Minibinder variants against a Litorimonas histidine kinase

The target is a histidine kinase from Litorimonas, possibly a single domain of it.

Target sequence: MSLRSVIRQNPNPLPVALPHDFLDEVVSKMVETGRNAVIVMESGTILRGIITDHDIIRAVHKTQSLGRSIESSKASDWMSHNVVTCDVSAKLNEVLKLMGRHKIRHIVAMDAGKPTAIISIRDILSKMHEQDELEVKVLRDLARSARVADVA

Starting binder: MSKKEAKRLIEKLMSRAIKDYSEFLKEFKKAISSSDDDDEELQEMYDQFKEQKEFIAEVLEDLEKQ

Modelled complex:
């Protein structure tokens, strides 16, 4: 079972922001699309980063300690530059292992070299559960991949 | 957008994240319960997700007080 099967189920697979977009606009995109991450692109084609719900939460936590609000922060201030990608043909169990190793909850699916969707661990686990393929060994392999990353 | 509207959307996003973590925790709890042996790796990941959920809940509680 491949990433392509997960992407076909999502009506809003790829929310996009610009580096200079305000962070409250990024939050609005996450809420509107139901996605927990947004890619940051420049000139419509240059992938600059990814912002996840965890990045928003971290921003809120930090700005609370400073007595400020996040609406004046920009996407480029909080995005992660380390964007992990997979081809849409990748197998779901291998994608989960990759996510564990990189300690990420979202990846960018690529089709013919272009970003086509943002896929979460939840999207994958839900698809596998729906197909009666979510076994204990799948979750164990994910956990072991994350533990190896900690030691390395 | 206004500070009040932005706060409302952020609270909604955090509530959704907490729900997502709760669902992850259910799946890991099922996997741990199904194992005949103590599975240290599953337990560690469960504990990490639980800690993250608790952190989000604390940030949300603080935000709601503003």
């Amino acid at each position: 079972m491949s990433l392509r099967s997960v992407i076909r189920q999502n009506p809003n697979p790829l929310p996009v922001a610009l580096p200079h977009d305000f962070l409250d606009e990024v939050v609005s995109k996450m809420v509107e699309t139901g996605r927990n991450a947004v890619i940051v692109m420049e000139s419509g084609t240059i992938l600059r980063g990814i912002i996840t719900d965890h990045d928003i939460i971290r921003a809120v936590h930090k700005t609370q300690s400073l007595g400020r609000s996040i609406e004046s922060s920009k996407a480029s201030d909080w995005m992660s530059h380390n964007v992990v990608t997979c081809d849409v043909s990748a197998k779901l169990n291998e994608v989960l292992k990759l996510m564990g190793r990189h300690k990420i909850r979202h990846i960018v699916a690529m089709d013919a070299g272009k970003p086509t969707a943002i896929i979460s661990i939840r999207d994958i686990l839900s698809k596998m559960h729906e197909q009666d393929e979510l076994e204990v060994k799948v979750l164990r392999d994910l956990a072991r991949s994350a533990r190896v990353a900690d030691v390395a | 957008m206004s500070k009040k509207e932005a706060k409302r959307l952020i609270e909604k996003l955090m509530s959704r994240a907490i729900k997502d973590y709760s669902e992850f925790l259910k799946e890991f709890k099922k996997a741990i319960s199904s194992s005949d042996d103590d599975d240290e790796e599953l337990q560690e990941m469960y504990d990490q997700f639980k800690e993250q959920k608790e952190f989000i809940a604390e940030v949300l509680e603080d935000l709601e007080k503003q």

All structures here are computed, and the effect of each edit is inferred from those predictions rather than measured.

Variant 1. The F28L+E41D+M45L variant should bind about as well as the reference, which is the starting design. Leu28, in the binder's first helix, keeps the contact with target Leu139. In the second helix, Asp41 retains the salt bridges to target Arg144 and Arg147, while Leu45 holds Ala143 but lets go of Leu142. Preserving charge and hydrophobic character seems sufficient here. The edits are not kept.

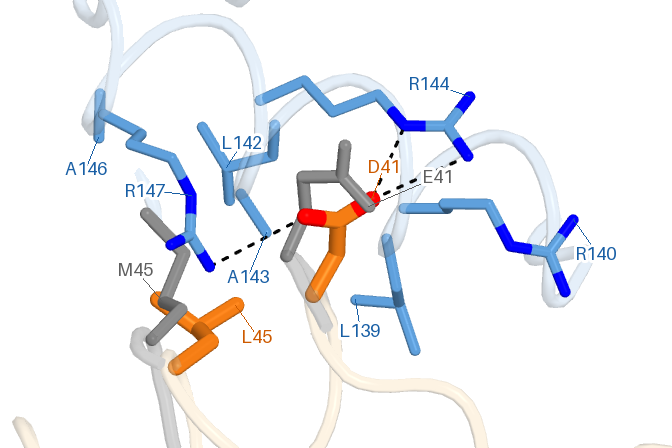
E41D and M45L near target Leu142, Ala143, Arg144 and Arg147, with old side chains gray, new ones orange and target residues blue. Each close-up shows one of several predicted models, with close polar atoms joined by dashes; a bond that most other predictions lack is treated as absent in the text.

Variant 2. Think of I10F+E23Q+E41H+I56Q as neutral for predicted binding. In the first helix, Phe10 keeps the isoleucine's contacts with target Val27, Val60 and Ile70 and also reaches Leu23, Asp24 and Ile56. Gln23 and His41 give up salt bridges to target arginines, and binder Gln56 still lies against target Ile57. Extra packing may offset the lost charge pairs. The reference stands.

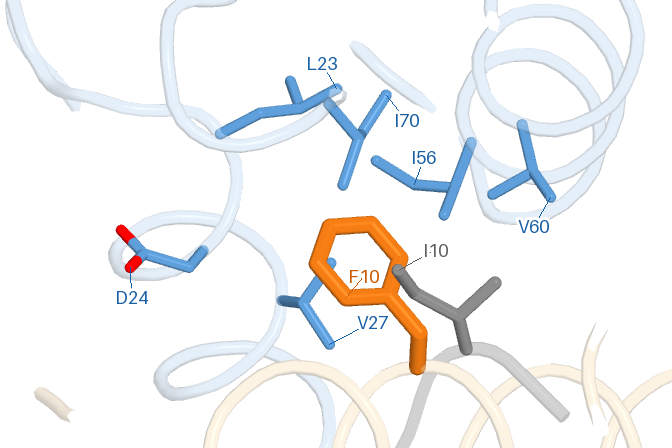
I10F among target Leu23, Asp24, Val27, Ile56, Val60 and Ile70.

Variant 3. Computed for R16K+A31K+E40D+E44R: much weaker binding. Binder Arg16 hydrogen-bonds to the backbone of target Met30 and Arg35 and to Asn36, whereas lysine, with fewer donors, only grazes that loop. Asp40 and Arg44 lose the salt bridges to target Arg147. The pose shifts, with binder Lys31 meeting target Leu125 where alanine met Val136. Either set of polar losses could contribute.

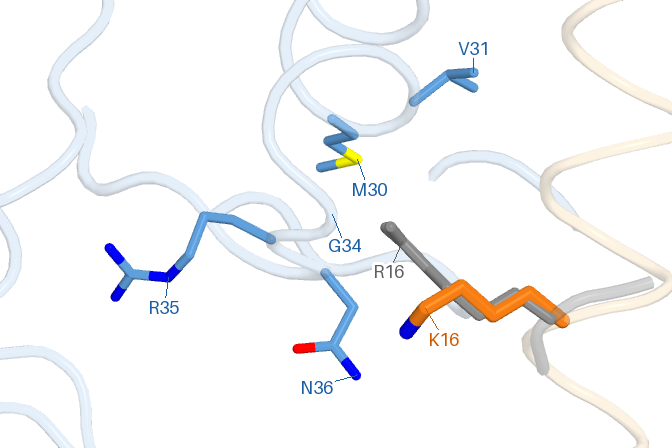
R16K beside target Met30, Gly34, Arg35 and Asn36.

Variant 4. Against the target, the A6L+D62E+L63K+Q66N form is predicted to perform worse than the reference. Leu6 gains packing on target Asp24, Val27 and Glu71, while positions 62 and 66 remain marginal. Near the end of the second helix, Lys63 largely loses the leucine's contact with target Val60, and binder Met14 and Val59 also come off it. Uncovering this hydrophobic spot may outweigh the gain.

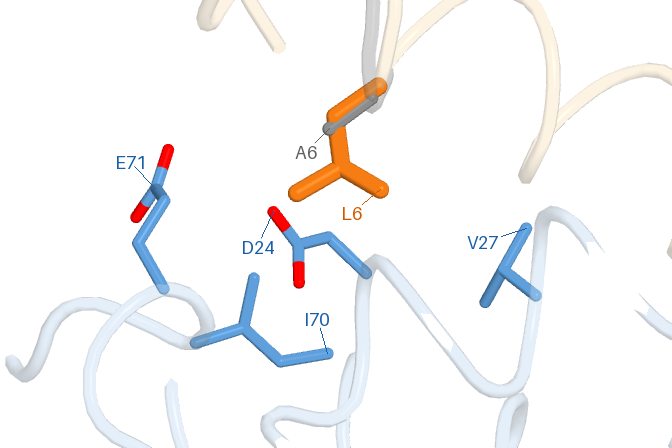
A6L near target Asp24, Val27, Ile70 and Glu71.

Variant 5. Once L42I+F49K+I56L+V59L is made, the modelled interaction is severely undermined, and no reliable pose emerges. In the reference, binder Leu42 rests on target Leu139 and Arg140, while binder Ile56 and Val59 share target Ile57. Those edits conserve chemistry but alter shape, and Lys49 puts a positive charge near target Arg105. The cause cannot be singled out.

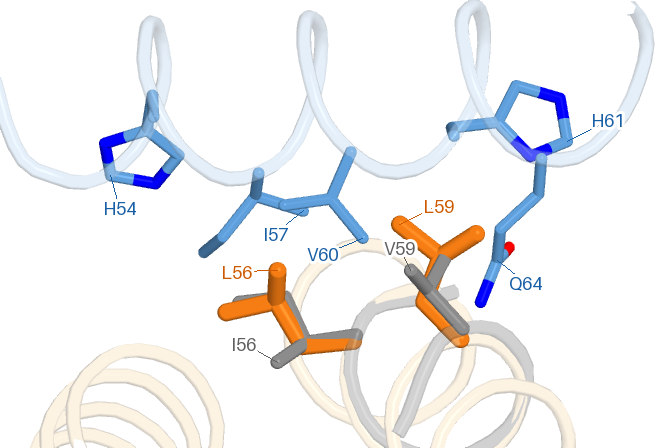
V59L and I56L, laid onto the reference pose, near target Ile57, Val60 and His61.

Variant 6. The L13G+E23A+E27D+E44R variant should bind far less tightly than the reference, and its placement is uncertain. Binder Leu13 normally sits against target Met30, Asp53 and Ile56. Glycine removes that side chain and tends to destabilize a helix. Ala23 and Arg44 also remove the acids that paired with target Arg122 and Arg147.

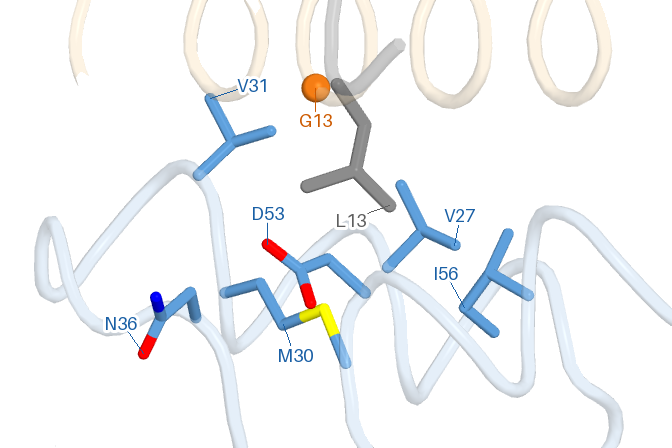
L13G beside target Met30, Asp53 and Ile56.

Variant 7. Treat K3Y+L13I+L42D as a large downgrade to predicted binding, with no dependable pose. Tyr3 replaces a lysine lying against target Glu71. Ile13 stays hydrophobic but branches closer to the backbone, which may fit the Met30 site on the target poorly. Asp42 puts a charge where leucine covered target Leu139, another plausible cost.

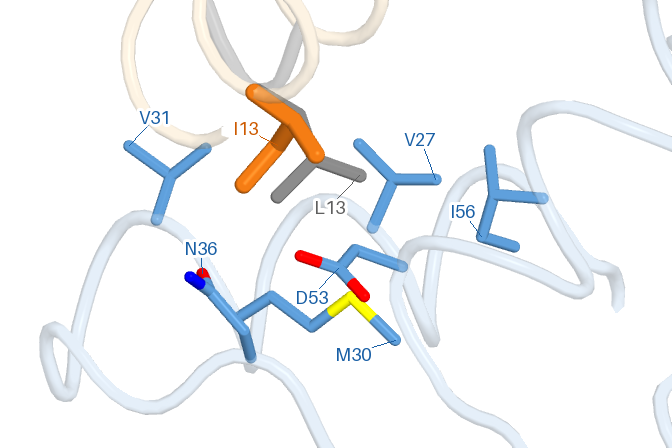
L13I beside target Met30, Asp53 and Ile56.

Variant 8. Computed for L9K+K12R+L13M: weaker binding. Lys9 hydrogen-bonds to target Ser28 but gives up the leucine's packing on Val31, which binder Arg12 still touches. Met13 keeps the old contacts and adds target Val27 and Ile57. However, binder Arg16 and Asp20 lose their hydrogen bonds to target Asn36, and Asp20 its salt bridge to Arg122. Broader packing may come at the expense of this polar network.

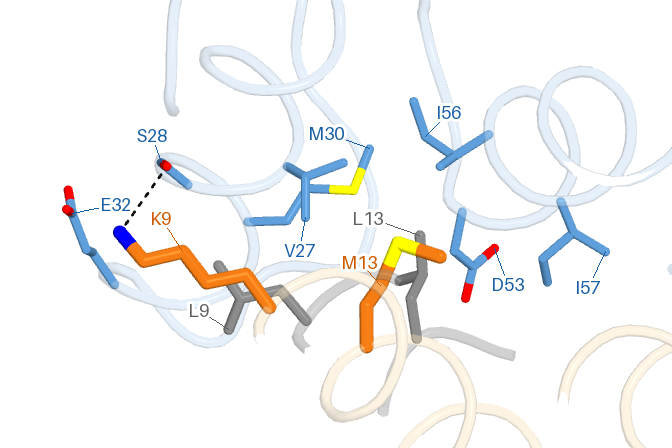
L13M and L9K near target Val27, Ser28, Met30, Asp53, Ile56 and Ile57.

Variant 9. Against the target, M14R+D39E+E41A is predicted to perform far worse than the reference, without a settled pose. Arg14 brings a charge to where methionine covered target Ile57 and Val60. Ala41 cannot form the salt bridges to target Arg144 and Arg147, and Glu39 lengthens the loop residue paired with Arg140. Both the hydrophobic and charged regions may suffer.

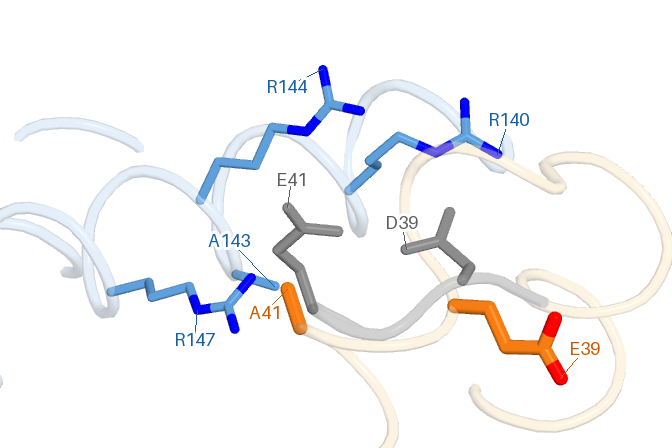
E41A and D39E, laid onto the reference pose, near target Arg140, Arg144 and Arg147.

Variant 10. With I10D+R16K+L42I+I56K, the predicted interaction is badly undermined and no trustworthy pose remains. Asp10 and Lys56 place charges against hydrophobic target residues, Val27 and Val60 for the former and Ile57 for the latter, where shedding water would be costly. R16K and L42I each appeared in an earlier steep decline, though never alone.

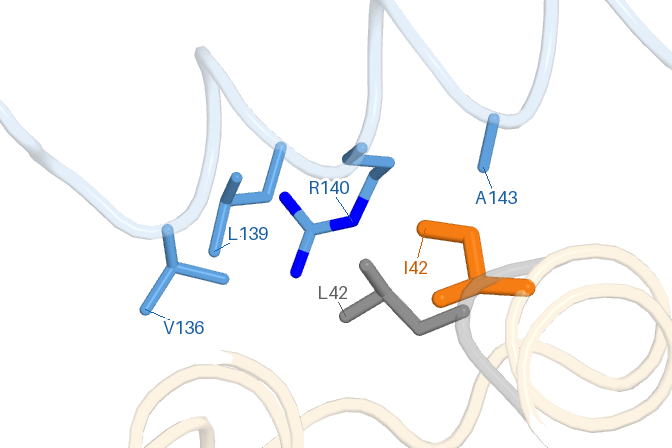
L42I, laid onto the reference pose, near target Val136, Leu139, Arg140 and Ala143.

Variant 11. The M1E+K3Y+E40M+V59Q variant should bind much less tightly than the reference. Glu1 loses the methionine's contact with target Asp24, perhaps through repulsion, and Met40 loses the salt bridge to Arg147. Tyr3 gains a backbone hydrogen bond with target Glu71. Gln59 hydrogen-bonds to target His61 but leaves Val60. The new bonds apparently do not repay the losses, which include the link from binder Asp20 to target Asn36.

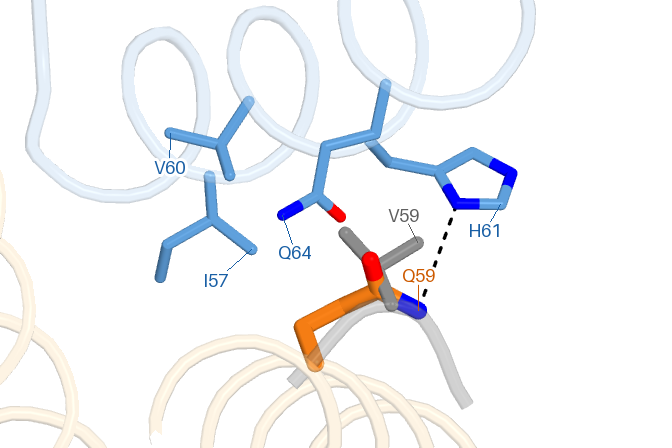
V59Q beside target Ile57, Val60, His61 and Gln64.

Variant 12. Think of Y21D+L42M+M45A+F49D as a major downgrade in predicted binding. Asp21 and Asp49 both form salt bridges with target Arg105, but the tyrosine's packing on His54 and Arg105 disappears. Met42 moves from target Leu139 and Arg140 to Leu96, and Ala45 has no stable partner. The added charge pairs seem a poor substitute for large packing side chains.

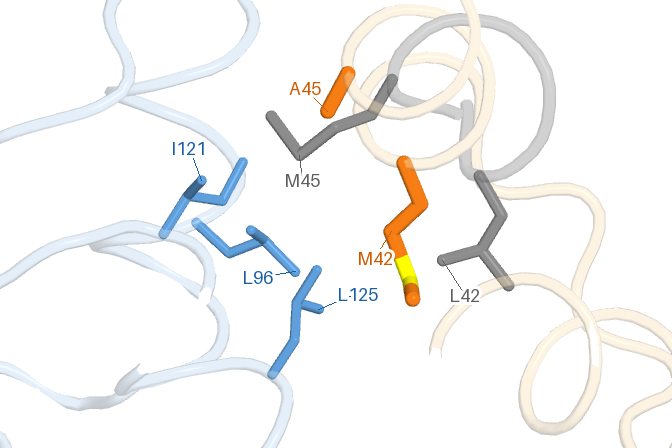
L42M and M45A, with the old binder laid onto the new pose, near target Leu96, Ile121 and Leu125.

Variant 13. Computed for K3P+E44Q+F49L: essentially unaltered binding. Pro3 only brushes target Glu71, and Gln44 drops the salt bridge to Arg147. Leu49 reaches target Val148, whereas the phenylalanine hardly met Arg105. Binder Tyr21 and Phe24 also pick up the target's C-terminal end, which may balance the losses. The starting design remains the reference.

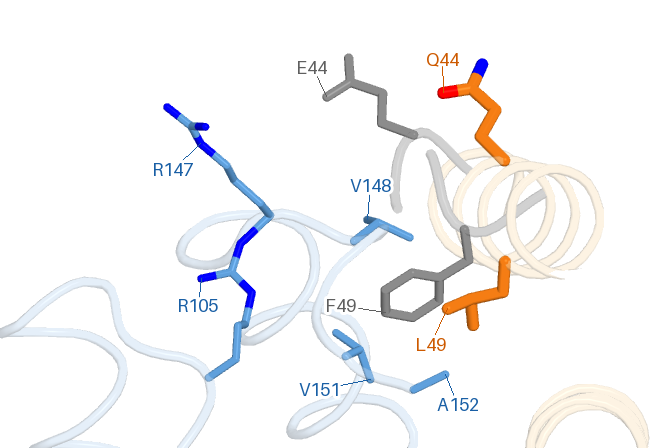
F49L and E44Q near target Arg105, Arg147 and Val148.

Variant 14. Against the target, the L9W+L13F+L42Q+E44D form does far worse than the reference in prediction, and cannot be placed with confidence. Trp9 and Phe13 put bulky rings where leucines fitted against target Val31 and Met30, so crowding is plausible. Gln42 also makes the partner of target Leu139 polar, and Asp44 shortens the reach toward Arg147.

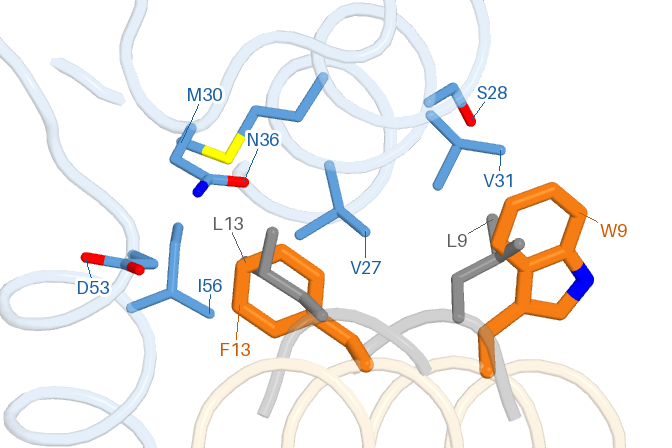
L13F and L9W near target Ser28, Met30, Val31, Asp53 and Ile56.

Variant 15. Once F24E+E41D+Q48M is made, the predicted interaction is strengthened. Binder Phe24 lay against target Ile121, Arg122 and Leu125, and Glu24 instead forms salt bridges with Arg105 and Arg122. Binder Glu27 also pairs with Arg122, although Asp20 stops doing so. Asp41 preserves the glutamate's contacts, and Met48 has no consistent partner. An acid between target arginines is a plausible source of the gain, but is not tested alone. This variant becomes the reference.

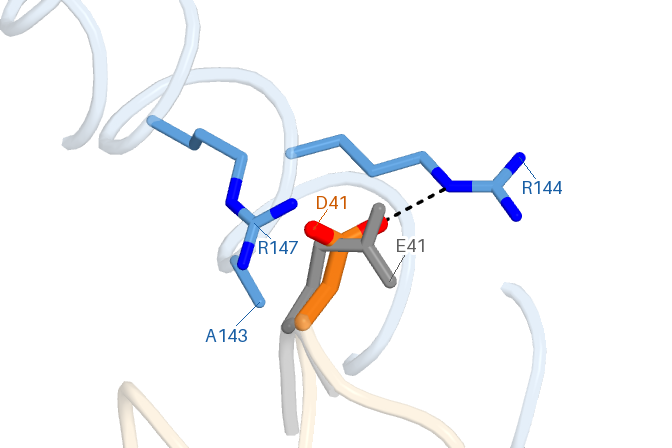
E41D beside target Ala143, Arg144 and Arg147.

Variant 16. The I10L+E23L+D39L+F55N variant should bind far less tightly than the new reference. Leu10 keeps the isoleucine's partners, and Leu23 gains packing on target Arg122. Leu39 forfeits the salt bridge to target Arg140, Asn55 loses the phenylalanine's contact with His61, and binder Tyr21 leaves target His54. These losses are likelier causes than the edit at position 10.

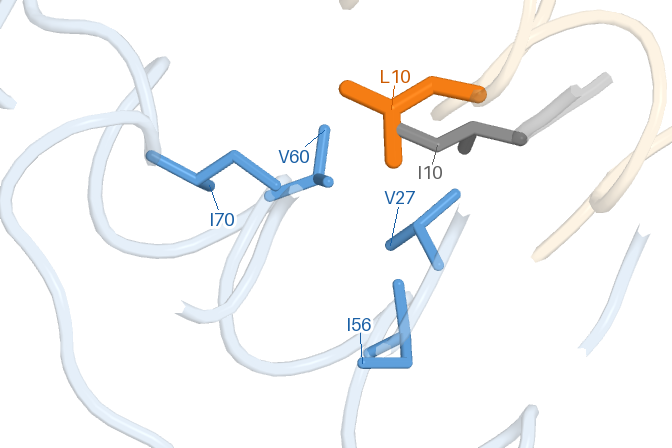
I10L among target Val27, Ile56, Val60 and Ile70.

Variant 17. Regard D20A+F28I+D41E as a downgrade to predicted binding. Ala20 cannot make the aspartate's hydrogen bond to target Asn36. Ile28 leaves target Leu139, and Glu41 leaves Arg144 and Arg147 to sit loosely near Lys97 and Arg101. Glutamate reached Arg144 and Arg147 in the starting design, so this loss probably reflects repositioning more than side-chain length. The reference is unchanged.

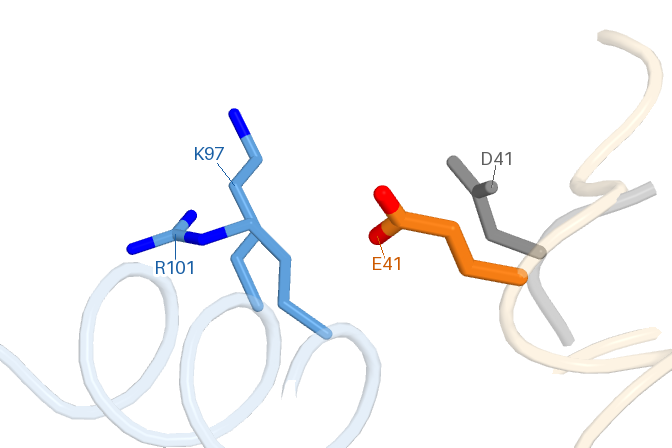
D41E, with the old binder laid onto the new pose, near target Lys97 and Arg101.

Variant 18. Computed for I10Q+F28L+E40P+F49L: tighter binding, in a shifted pose. Gln10 keeps target Val60 and Ile70 but loses Val27. Leu28 moves from target Leu139 to Leu125, and Leu49 now rests on Arg105. Pro40 gives up the salt bridge to target Arg147, though proline may suit the start of the second helix. Binder Asp20 regains its salt bridge to target Arg122, and Tyr21 its hydrogen bond to Arg105 while leaving His54. F28L and F49L each appeared in a neutral variant, so the gain may depend on the combination. All these edits are kept.

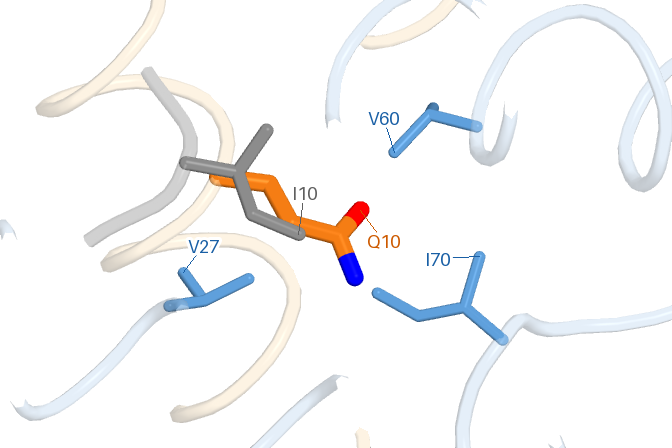
I10Q beside target Val27, Val60 and Ile70.

Variant 18 is the best design overall, with a confidently modelled interface and tighter predicted binding than the start. It carries I10Q+F24E+F28L+E40P+E41D+Q48M+F49L.

Final binder: MSKKEAKRLQEKLMSRAIKDYSEELKELKKAISSSDDDDPDLQEMYDMLKEQKEFIAEVLEDLEKQ

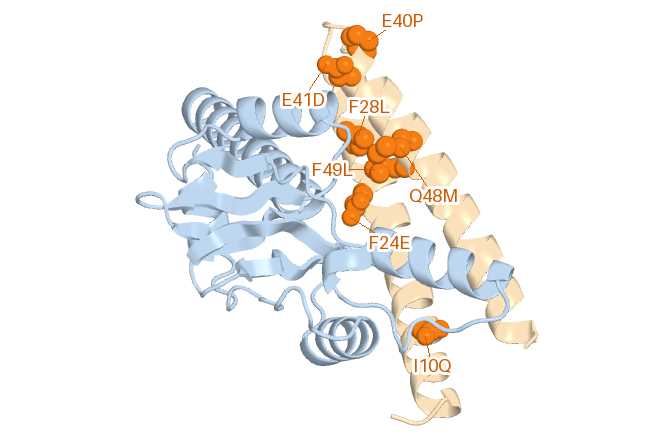
The final complex, with the target pale blue, the binder pale orange and side chains that differ from the start as orange spheres.

The predictions favor hydrophobic side chains on the target surface formed by Met30, Val31, Ile56, Ile57, Val60 and His61. Binder Leu9, Leu13 and Met14 cover it from the first helix, and Phe55, Ile56 and Val59 from the second. Position 10 is more permissive, accepting phenylalanine or glutamine in some combinations. Beside this surface, the models favor Arg16 for hydrogen bonds to the target backbone at Met30 and Arg35, and Asp20 for Asn36.

The target's basic region is best served, in these predictions, by acids combined with packing. Binder Asp20 pairs with target Arg122, Glu24 with Arg105, and Asp41 and Glu44 with Lys103. Binder Tyr21, Met45 and Leu49 lie against target Arg105, with Leu28 on Leu125 and Leu42 on Leu96. The earlier contacts with target Leu139 through Arg147 are absent from the final model, so they appear replaceable.

The predictions argue against replacing binder Leu13, Arg16 or Leu42, even conservatively, since every variant that does so fares worse. They also disfavor charges against the hydrophobic surface and trading large packing residues for extra salt bridges at positions 21 and 49. Because every variant combines several edits, each of these preferences remains an inference.